# Fitting a nanobody to a DUF600 family protein

This site on a DUF600 family protein from Gammaproteobacteria posed a mixed chemical problem. Helices lay beside strands and loops, with acidic, small polar and hydrophobic side chains close together. A binder had to cover the greasy groups without stripping polar ones of water and leaving them unpaired.

Target sequence: MRTDQEIYNDIGSVLLSIAPENASKVIMRAELSPENDHCKCEFDYINADTGNTDWFSAGAQANGDLFDFLVELRNYFLDNFKSKEKPFWHGCEVTVDVEALKINIEFKYEN

Starting nanobody: EVQLVESGGGLVQPGGSLTLSCAASGFIPDNLPRAWYRQAPGKKRELVAGIFGASYIRYMDSVKGRFTISRDNAKNSVYLQMNSLRAEDTAVYYCAAGADIDHNEGYWGQGTLVTVSS

Folding the sequences together gives this model.
Amino acid sequence: MRTDQEIYNDIGSVLLSIAPENASKVIMRAELSPENDHCKCEFDYINADTGNTDWFSAGAQANGDLFDFLVELRNYFLDNFKSKEKPFWHGCEVTVDVEALKINIEFKYEN
Amino acid sequence: EVQLVESGGGLVQPGGSLTLSCAASGFIPDNLPRAWYRQAPGKKRELVAGIFGASYIRYMDSVKGRFTISRDNAKNSVYLQMNSLRAEDTAVYYCAAGADIDHNEGYWGQGTLVTVSS
Repeated sequence: MRTDQEIYNDIGSVLLSIAPENASKVIMRAELSPENDHCKCEFDYINADTGNTDWFSAGAQANGDLFDFLVELRNYFLDNFKSKEKPFWHGCEVTVDVEALKINIEFKYEN
Repeated sequence: EVQLVESGGGLVQPGGSLTLSCAASGFIPDNLPRAWYRQAPGKKRELVAGIFGASYIRYMDSVKGRFTISRDNAKNSVYLQMNSLRAEDTAVYYCAAGADIDHNEGYWGQGTLVTVSS
């Protein structure tokens, strides 16, 4: 069974691979269905030339890989929590600093 | 402590070839990025080529078909084969590797100078 760190690393690598050429930063905002049967993923990047935020689309392979990794990550959380008192996340925001090779993830939980 | 050491830079004529090598002195998980960046005088550092995870290899547009990134995990090394070199490829080339999410920054080499000139 893979650790959460190994799964984070794969998510970050996909985002680096699809980053627009002039991106300084890539942002993925993902919502994973409760049934693990679809993911709504939106992508933005920061244009290194203008500083503006623009959207972009990932290709079918990258979207599929990210979906699979997000399902795997949520299953890791389910397997490693013994109590039902701690809710598991339904979405996340992953940020990749392309210029520094730095990856960050913030989880979104139900209210 | 992980250190990256580049080698293979030098002076080469236009149309020539060079192979850059990067050896890591410590463990870096195989699924973390390996990349070559370059920085020419007065320009910002830019991604030249990267191996991202098991299945993703990417090149900047101006080097596609001329440069090839590869890795040898047994030797803990990454390579950049540069063919058909042009004057605009003149830069300091940096080897880089991503770090785990708990680290604040990736790993970077000291740089190796490539000069393409007659």

The structures and binding changes below were all computed rather than measured. Numbering runs sequentially along each chain, not by an antibody convention. Each variant was made from the parent sequence, meaning the best design up to that point, and every swap was in the binder.

## 1. P29M and I101M

Once P29M and I101M were introduced, the nanobody was predicted to bind far more weakly. In CDR1, P29 had only grazed target N9, while I101 in CDR3 had rested against target Q5, Y8 and I103 to I105. The variant had no reliable pose, so neither swap could be blamed individually, although losing proline may have loosened CDR1.

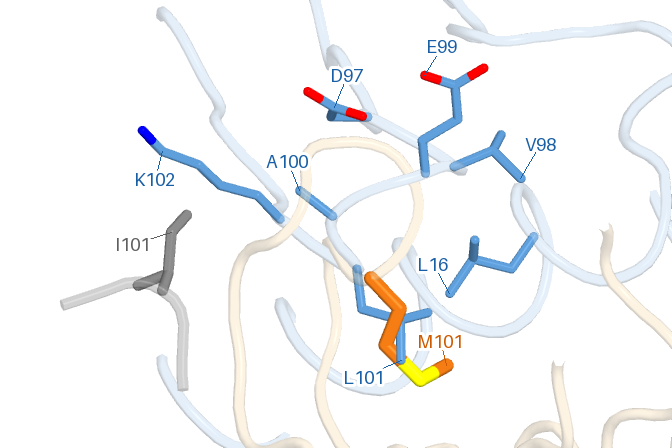
I101M is shown near target L16 and D97 to K102, with the old side chain gray, the new one orange and target residues blue. Each close-up shows one of several predicted models, with close polar atoms joined by dashes; the discussion ignores those that don't recur across predictions.

## 2. Y56T, D102L and N104R

It seemed that Y56T, D102L and N104R left predicted affinity lower. The CDR2 ring of Y56 had lain against target S17, whereas binder D102 and N104 in CDR3 had merely brushed target Q5 and K102, respectively. Threonine may have been too short to replace the ring, but the new pose was too uncertain to tell.

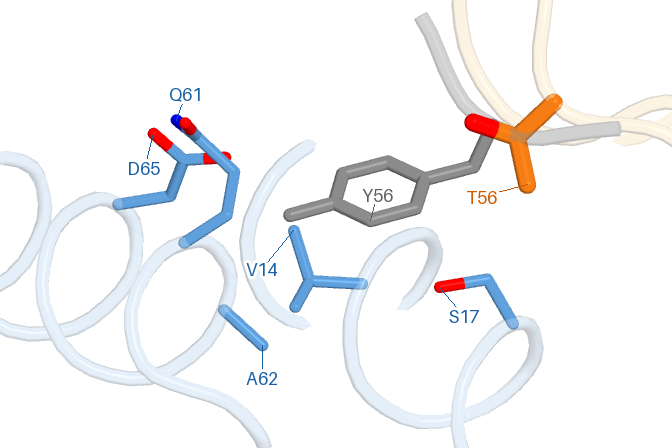
Y56T is shown with target V14, S17 and D65.

## 3. R58T, D100T and I101F

Against the parent sequence, R58T, D100T and I101F gave far worse modelled binding. R58 in CDR2 had hydrogen-bonded to the backbone of target L16 and A19, a reach threonine probably could not match. Binder D100 and I101 had both leaned on target Q5. No dependable pose emerged to separate these effects.

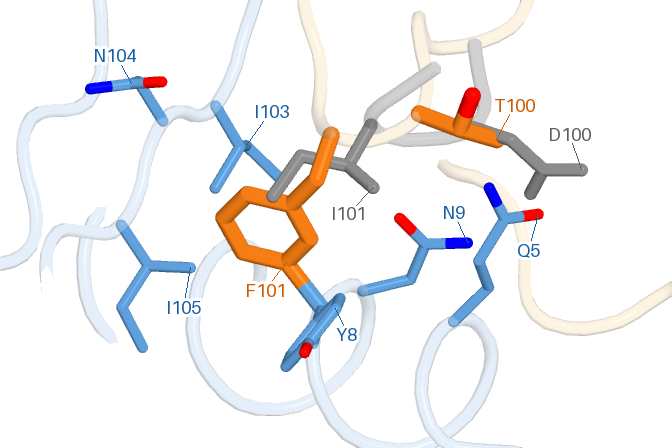
I101F and D100T are shown with target Q5, Y8 and I103.

## 4. L32A and I101M

With L32A and I101M in place, the nanobody became a tighter predicted binder, and this variant became the parent sequence. L32 in CDR1 had packed against target N9, which alanine only skimmed. M101 gave up isoleucine's broad contact for a light touch on target Q5.

The gains lay elsewhere: binder P33 met target N9, framework Y37 met target E99, and the binder's A99 backbone bonded to target Q5, although binder N31 lost its backbone bond to target S13. A smaller residue 32 may have let the loops settle differently. Since I101M also appeared in variant 1, its company evidently mattered.

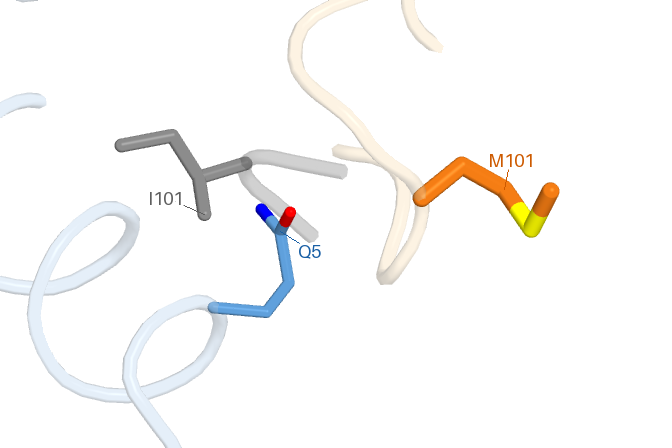
I101M is shown with target Q5.

## 5. N31D and N104D

N31D and N104D appeared to leave computed affinity much lower. The CDR1 amide of N31 had hydrogen-bonded to target D10 and the backbone of target E6, while binder N104 had scarcely reached target K102. An aspartate side chain normally cannot donate hydrogen bonds and would face acidic neighbours at position 31. Repulsion was plausible, though no trustworthy pose confirmed it.

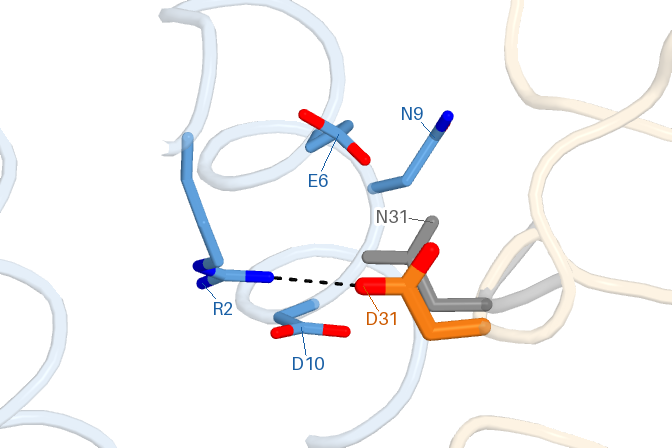
N31D is shown with target E6, N9 and D10.

## 6. N31F, Y56D and G106L

Compared with the parent sequence, N31F, Y56D and G106L were predicted to bind far worse, with no settled pose. Phenylalanine removed the amide that had bonded to target E6 and D10, and aspartate removed the ring on target S17. G106 in CDR3 had paired backbone to backbone with target L101, a close approach that leucine might have obstructed.

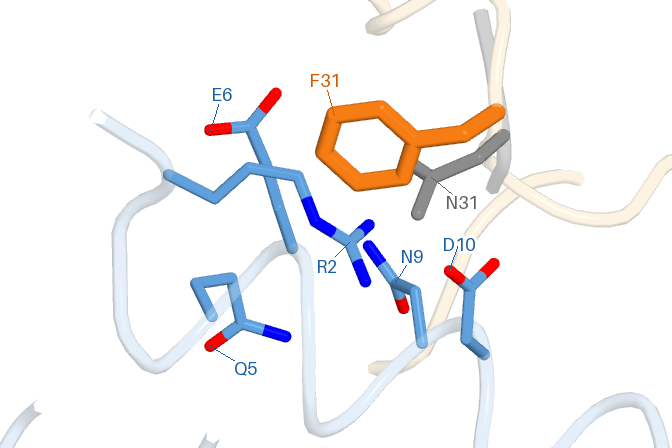
N31F is shown with target E6, N9 and D10.

## 7. H103A

Once H103A was introduced, predicted binding became neither tighter nor weaker. Neither histidine nor alanine at this CDR3 position kept a steady hold on the target, suggesting that the imidazole contributed little in this background. The parent sequence retained histidine.

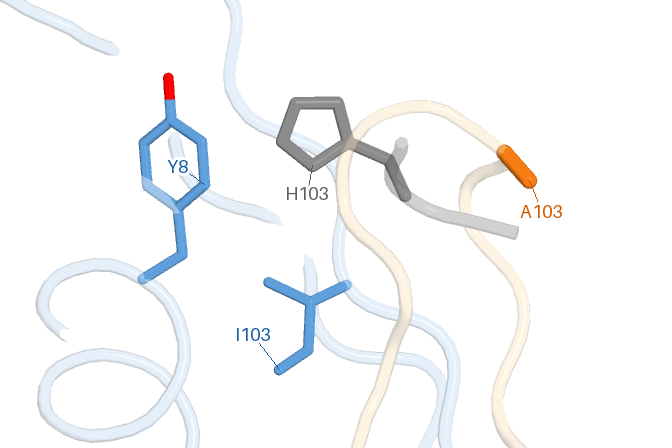
H103A is shown with target Y8 and I103.

## 8. N31E, F52S and Y56N

It seemed that N31E, F52S and Y56N left modelled affinity far lower. In CDR2, F52 had covered target S13 and L16, and Y56 had covered target S17. Both rings gave way to small polar groups, while glutamate brought negative charge to a position facing target E6 and D10. Any of these could have hurt, and the binder could not be placed reliably.

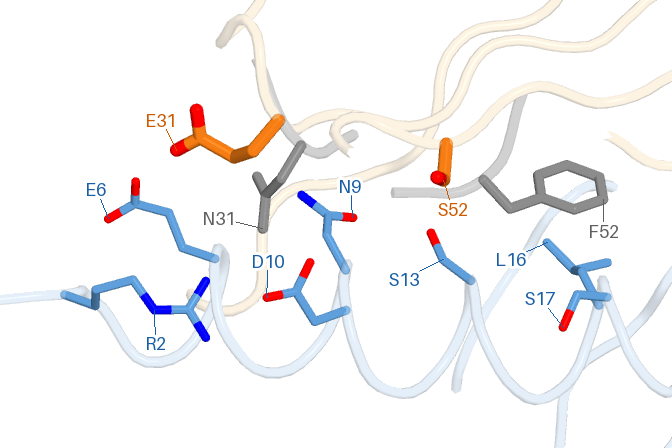
N31E and F52S are shown with target E6, D10, S13 and L16.

## 9. A32I and G98D

Set against the parent sequence, A32I and G98D gave much worse predicted binding. Binder A32 had grazed target N9, and G98 in CDR3 had grazed target L101. Isoleucine restored bulk at position 32, and aspartate may have buried a charge beside a hydrocarbon side chain. Without a credible pose, both explanations remained inferences.

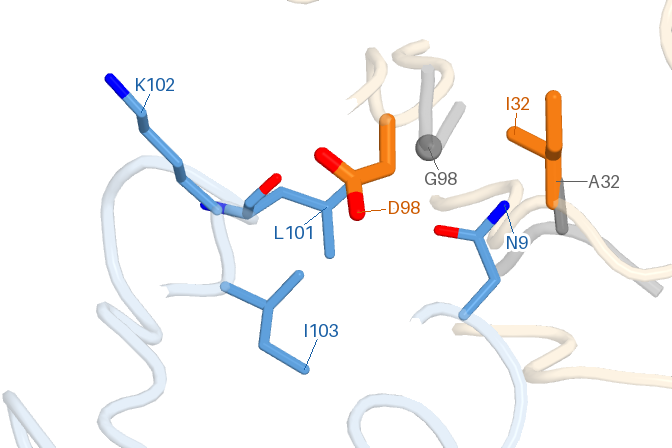
G98D and A32I are shown with target N9, L101 and I103.

## 10. A96F

With A96F introduced, the nanobody was predicted to bind about as tightly as before, and the swap was not kept. At the base of CDR3, alanine had barely reached target L101, and phenylalanine only brushed target A100 and L101. The pose shifted: framework L47 gained contact with target E99, and binder Y37 moved its hydrogen bond from the backbone of target V98 to that of E99, but binder P33 left target N9 and L16. The exchanges apparently cancelled.

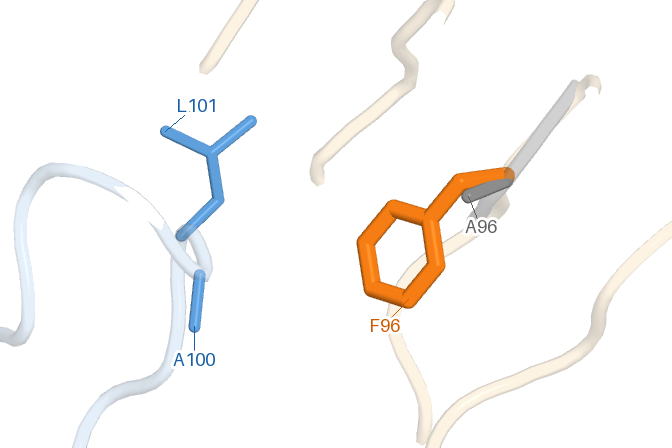
A96F is shown with target A100 and L101.

## 11. R58Y, A97W and D100S

R58Y, A97W and D100S appeared to lower the expected affinity. Binder R58 had bonded to the backbone of target L16, A19 and P20 and formed a salt bridge with target E21. Tyrosine managed only a glancing contact with that glutamate. In CDR3, positions 97 and 100 still just touched target L101 and Q5, respectively. Losing arginine's charge and hydrogen-bond donors was therefore the likeliest cause, though it was not isolated.

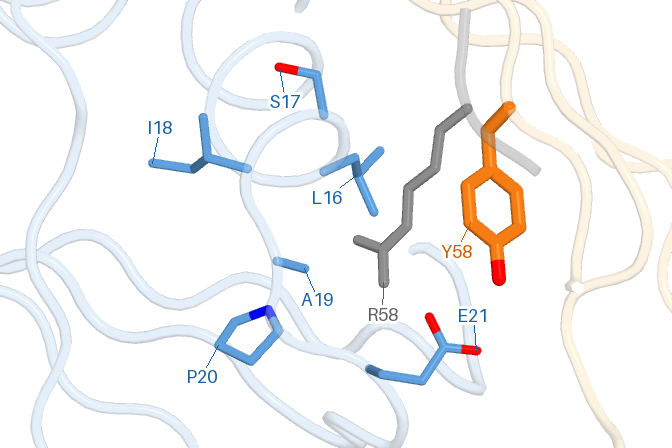
R58Y is shown with target L16, A19, P20 and E21.

## 12. P33S and H103F

Relative to the parent sequence, P33S and H103F made computed binding far worse and left the pose unresolved. The CDR1 ring of P33 had sat against target N9 and L16, whereas binder H103 had no lasting partner. Serine may have cost both nonpolar contact and loop rigidity, but harm from phenylalanine could not be excluded.

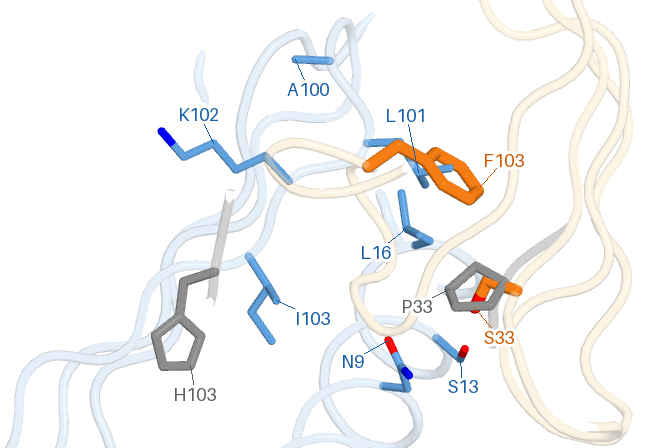
P33S and H103F are shown with target N9, L16 and L101 to I103.

## 13. F52Y, G98Y and H103I

Once F52Y, G98Y and H103I were introduced, the nanobody became a far tighter predicted binder, and all three entered the parent sequence. Where glycine had hardly met target L101, Y98 lay across target L101, K102 and I103 and hydrogen-bonded to the backbone of the last. Y52 kept phenylalanine's contacts with target S13 and L16 and added S17.

Binder position 103 still had no steady partner, and binder A99 lost its backbone bond to target Q5. Filling space along the target strand plausibly helped, although the swaps were not tested separately here.

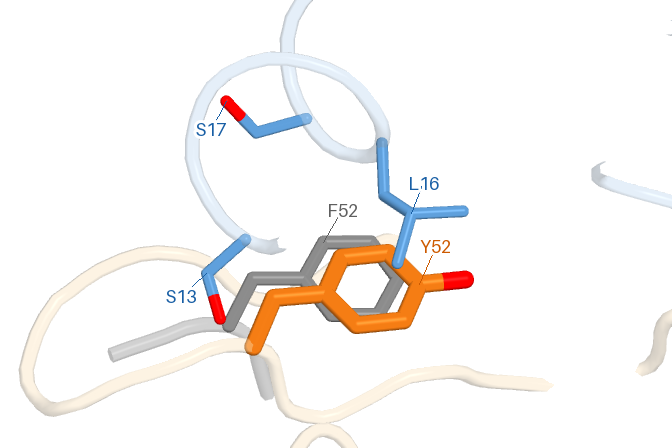
F52Y is shown with target S13, L16 and S17.

## 14. N104W and E105R

It seemed that N104W and E105R left predicted affinity much lower. In CDR3, N104 had made a backbone hydrogen bond to target K102, which binder E105 lightly touched. A bulky indole and a charge reversal beside that lysine might have disturbed the loop, but no convincing pose showed how.

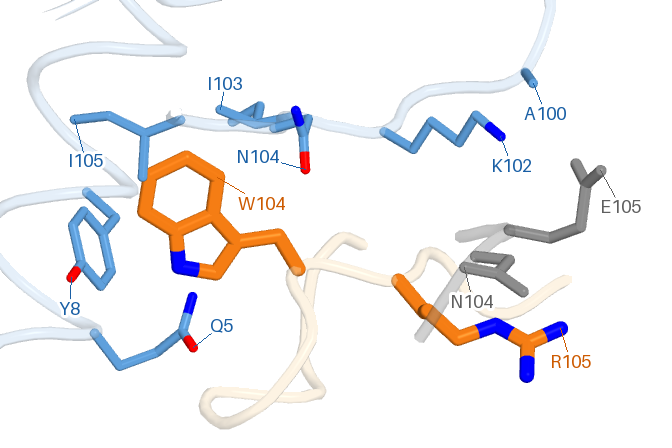
N104W and E105R are shown with target Y8, K102 and I103.

## 15. D102R

Against the parent sequence, D102R gave far worse modelled binding. The CDR3 aspartate had lacked a steady contact, whereas arginine formed a salt bridge with target D4 and packed against target Q5 and Y8. However, the pose moved. Binder A99 gained backbone bonds, but binder N31 lost its hydrogen bond to target N9, binder P33 left that residue, and binder Y37 lost its bond to target V98. The attractive new pairing may have come at the expense of the overall fit.

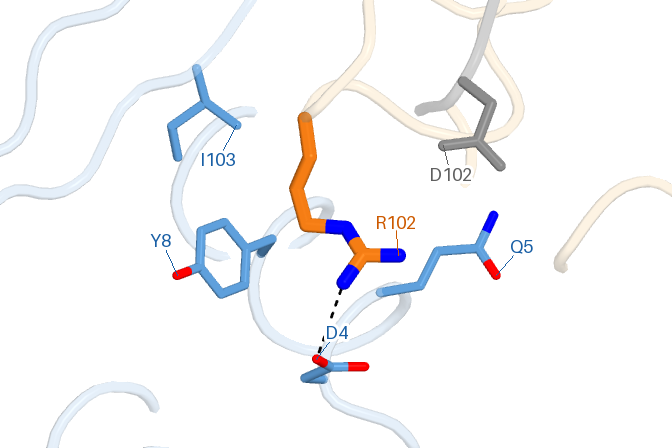
D102R is shown with target D4, Q5 and Y8.

## 16. G53S and G106I

After G53S and G106I were made, the nanobody became a far weaker predicted binder, with no reliable placement. G53 in CDR2 had bonded through its backbone to target S13, and G106 had skimmed target A100 to K102. Glycine permits close approaches and unusual backbone angles, which either position may have needed.

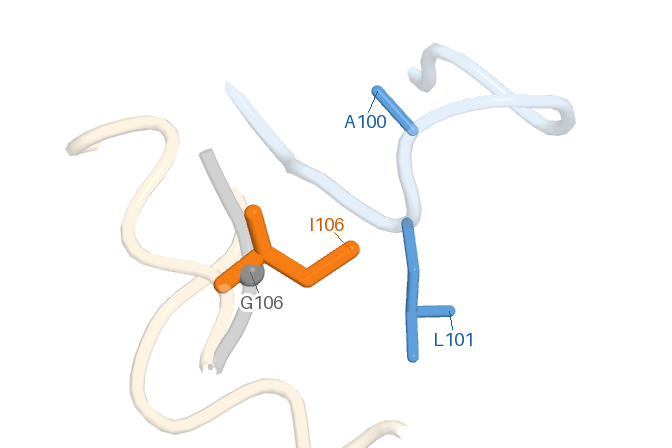
G106I is shown with target A100 and L101.

## 17. P29V, Y98I and A99E

P29V, Y98I and A99E appeared to leave computed affinity far lower. Binder P29 had rested on target E6, and binder A99 had brushed target Q5. Isoleucine lacked the flat ring and hydroxyl with which Y98 had engaged target L101 to I103, while glutamate added charge near an acidic helix. The uncertain pose left their shares unknown.

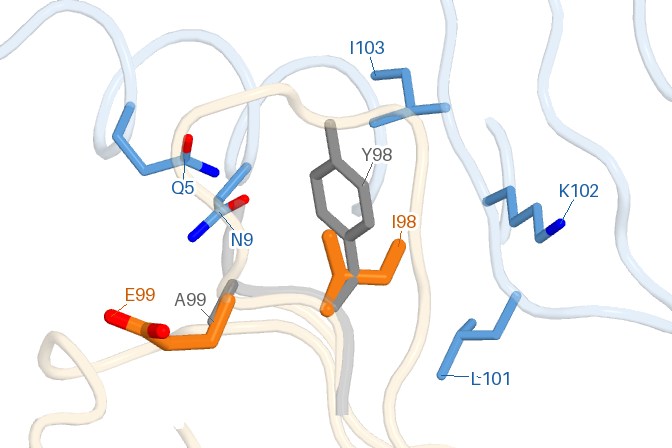
Y98I and A99E are shown with target Q5, N9 and L101 to I103.

## 18. A99S

Compared with the parent sequence, A99S was predicted to bind worse. Like alanine, serine only grazed target Q5, adding a faint contact with target L101. Its CDR3 neighbour Y98 gained packing against target N9 but lost its bond to the backbone of target I103. The new hydroxyl may have nudged the loop without finding a partner of its own.

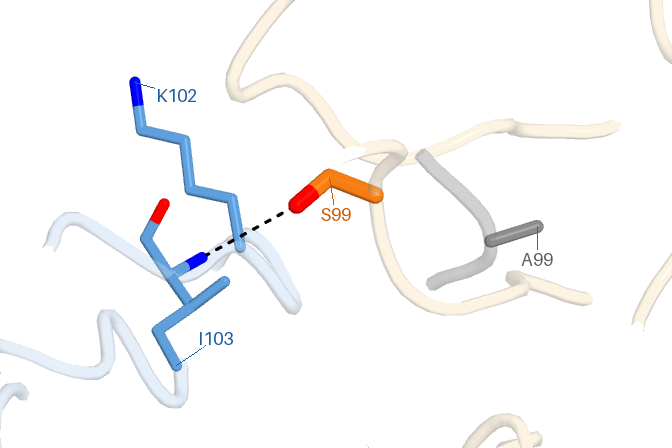
A99S is shown with target K102 and I103.

## 19. I103H

Once I103H was introduced, the nanobody became a tighter predicted binder, and the swap was kept. Isoleucine had made no steady contact, whereas the restored histidine bonded through its backbone to target K102. Binder P33, A96 and Y98 gained packing against target I103, L101 and L16, respectively, although Y37 lost its contacts with target V98 and E99, and Y98 lost its hydrogen bond. Histidine probably acted through loop shape, in a way that depended on the surrounding sequence.

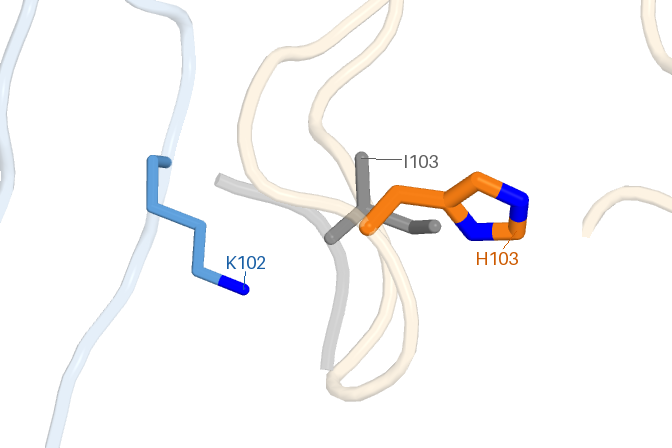
I103H is shown with target K102.

## What the predictions favored

The best design was variant 19, which carried L32A, F52Y, G98Y and I101M and was predicted to bind far better than the start.

Final sequence: EVQLVESGGGLVQPGGSLTLSCAASGFIPDNAPRAWYRQAPGKKRELVAGIYGASYIRYMDSVKGRFTISRDNAKNSVYLQMNSLRAEDTAVYYCAAYADMDHNEGYWGQGTLVTVSS

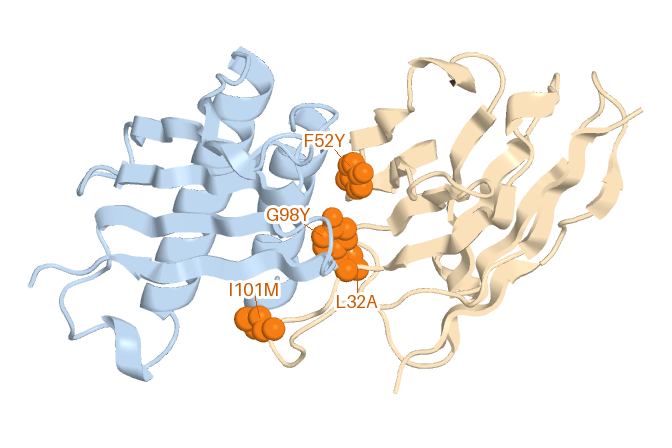
The whole final complex is shown with the target pale blue, the binder pale orange and the side chains that differ from the start as orange spheres.

The predictions favored aromatic cover across the site: binder Y98 on target L16, V96 and L101 to I103, Y52 on target S13, L16 and S17, and Y56 on target V14 and S17, with a hydrogen bond to target D65. Binder P33 added compact packing beside a small residue 32, and M101 lay against target Q5 and Y8. The retained swaps arrived in groups, so their individual worth remained uncertain.

Around this core, the models favored a neutral amide at binder position 31 for target E6, N9 and D10, and arginine at 58 for the backbone of target L16 and A19. They also favored a CDR3 backbone free to pair with target A100 to K102, with alanine over serine at binder position 99 and histidine over isoleucine at 103.

The predictions argued against arginine at binder position 102, despite its salt bridge. With less certainty, because the swaps came in combinations, they also disfavored acids at binder positions 31 and 98, replacing the rings at 33, 52 and 56 with small polar groups, and adding side chains to glycines 53 and 106.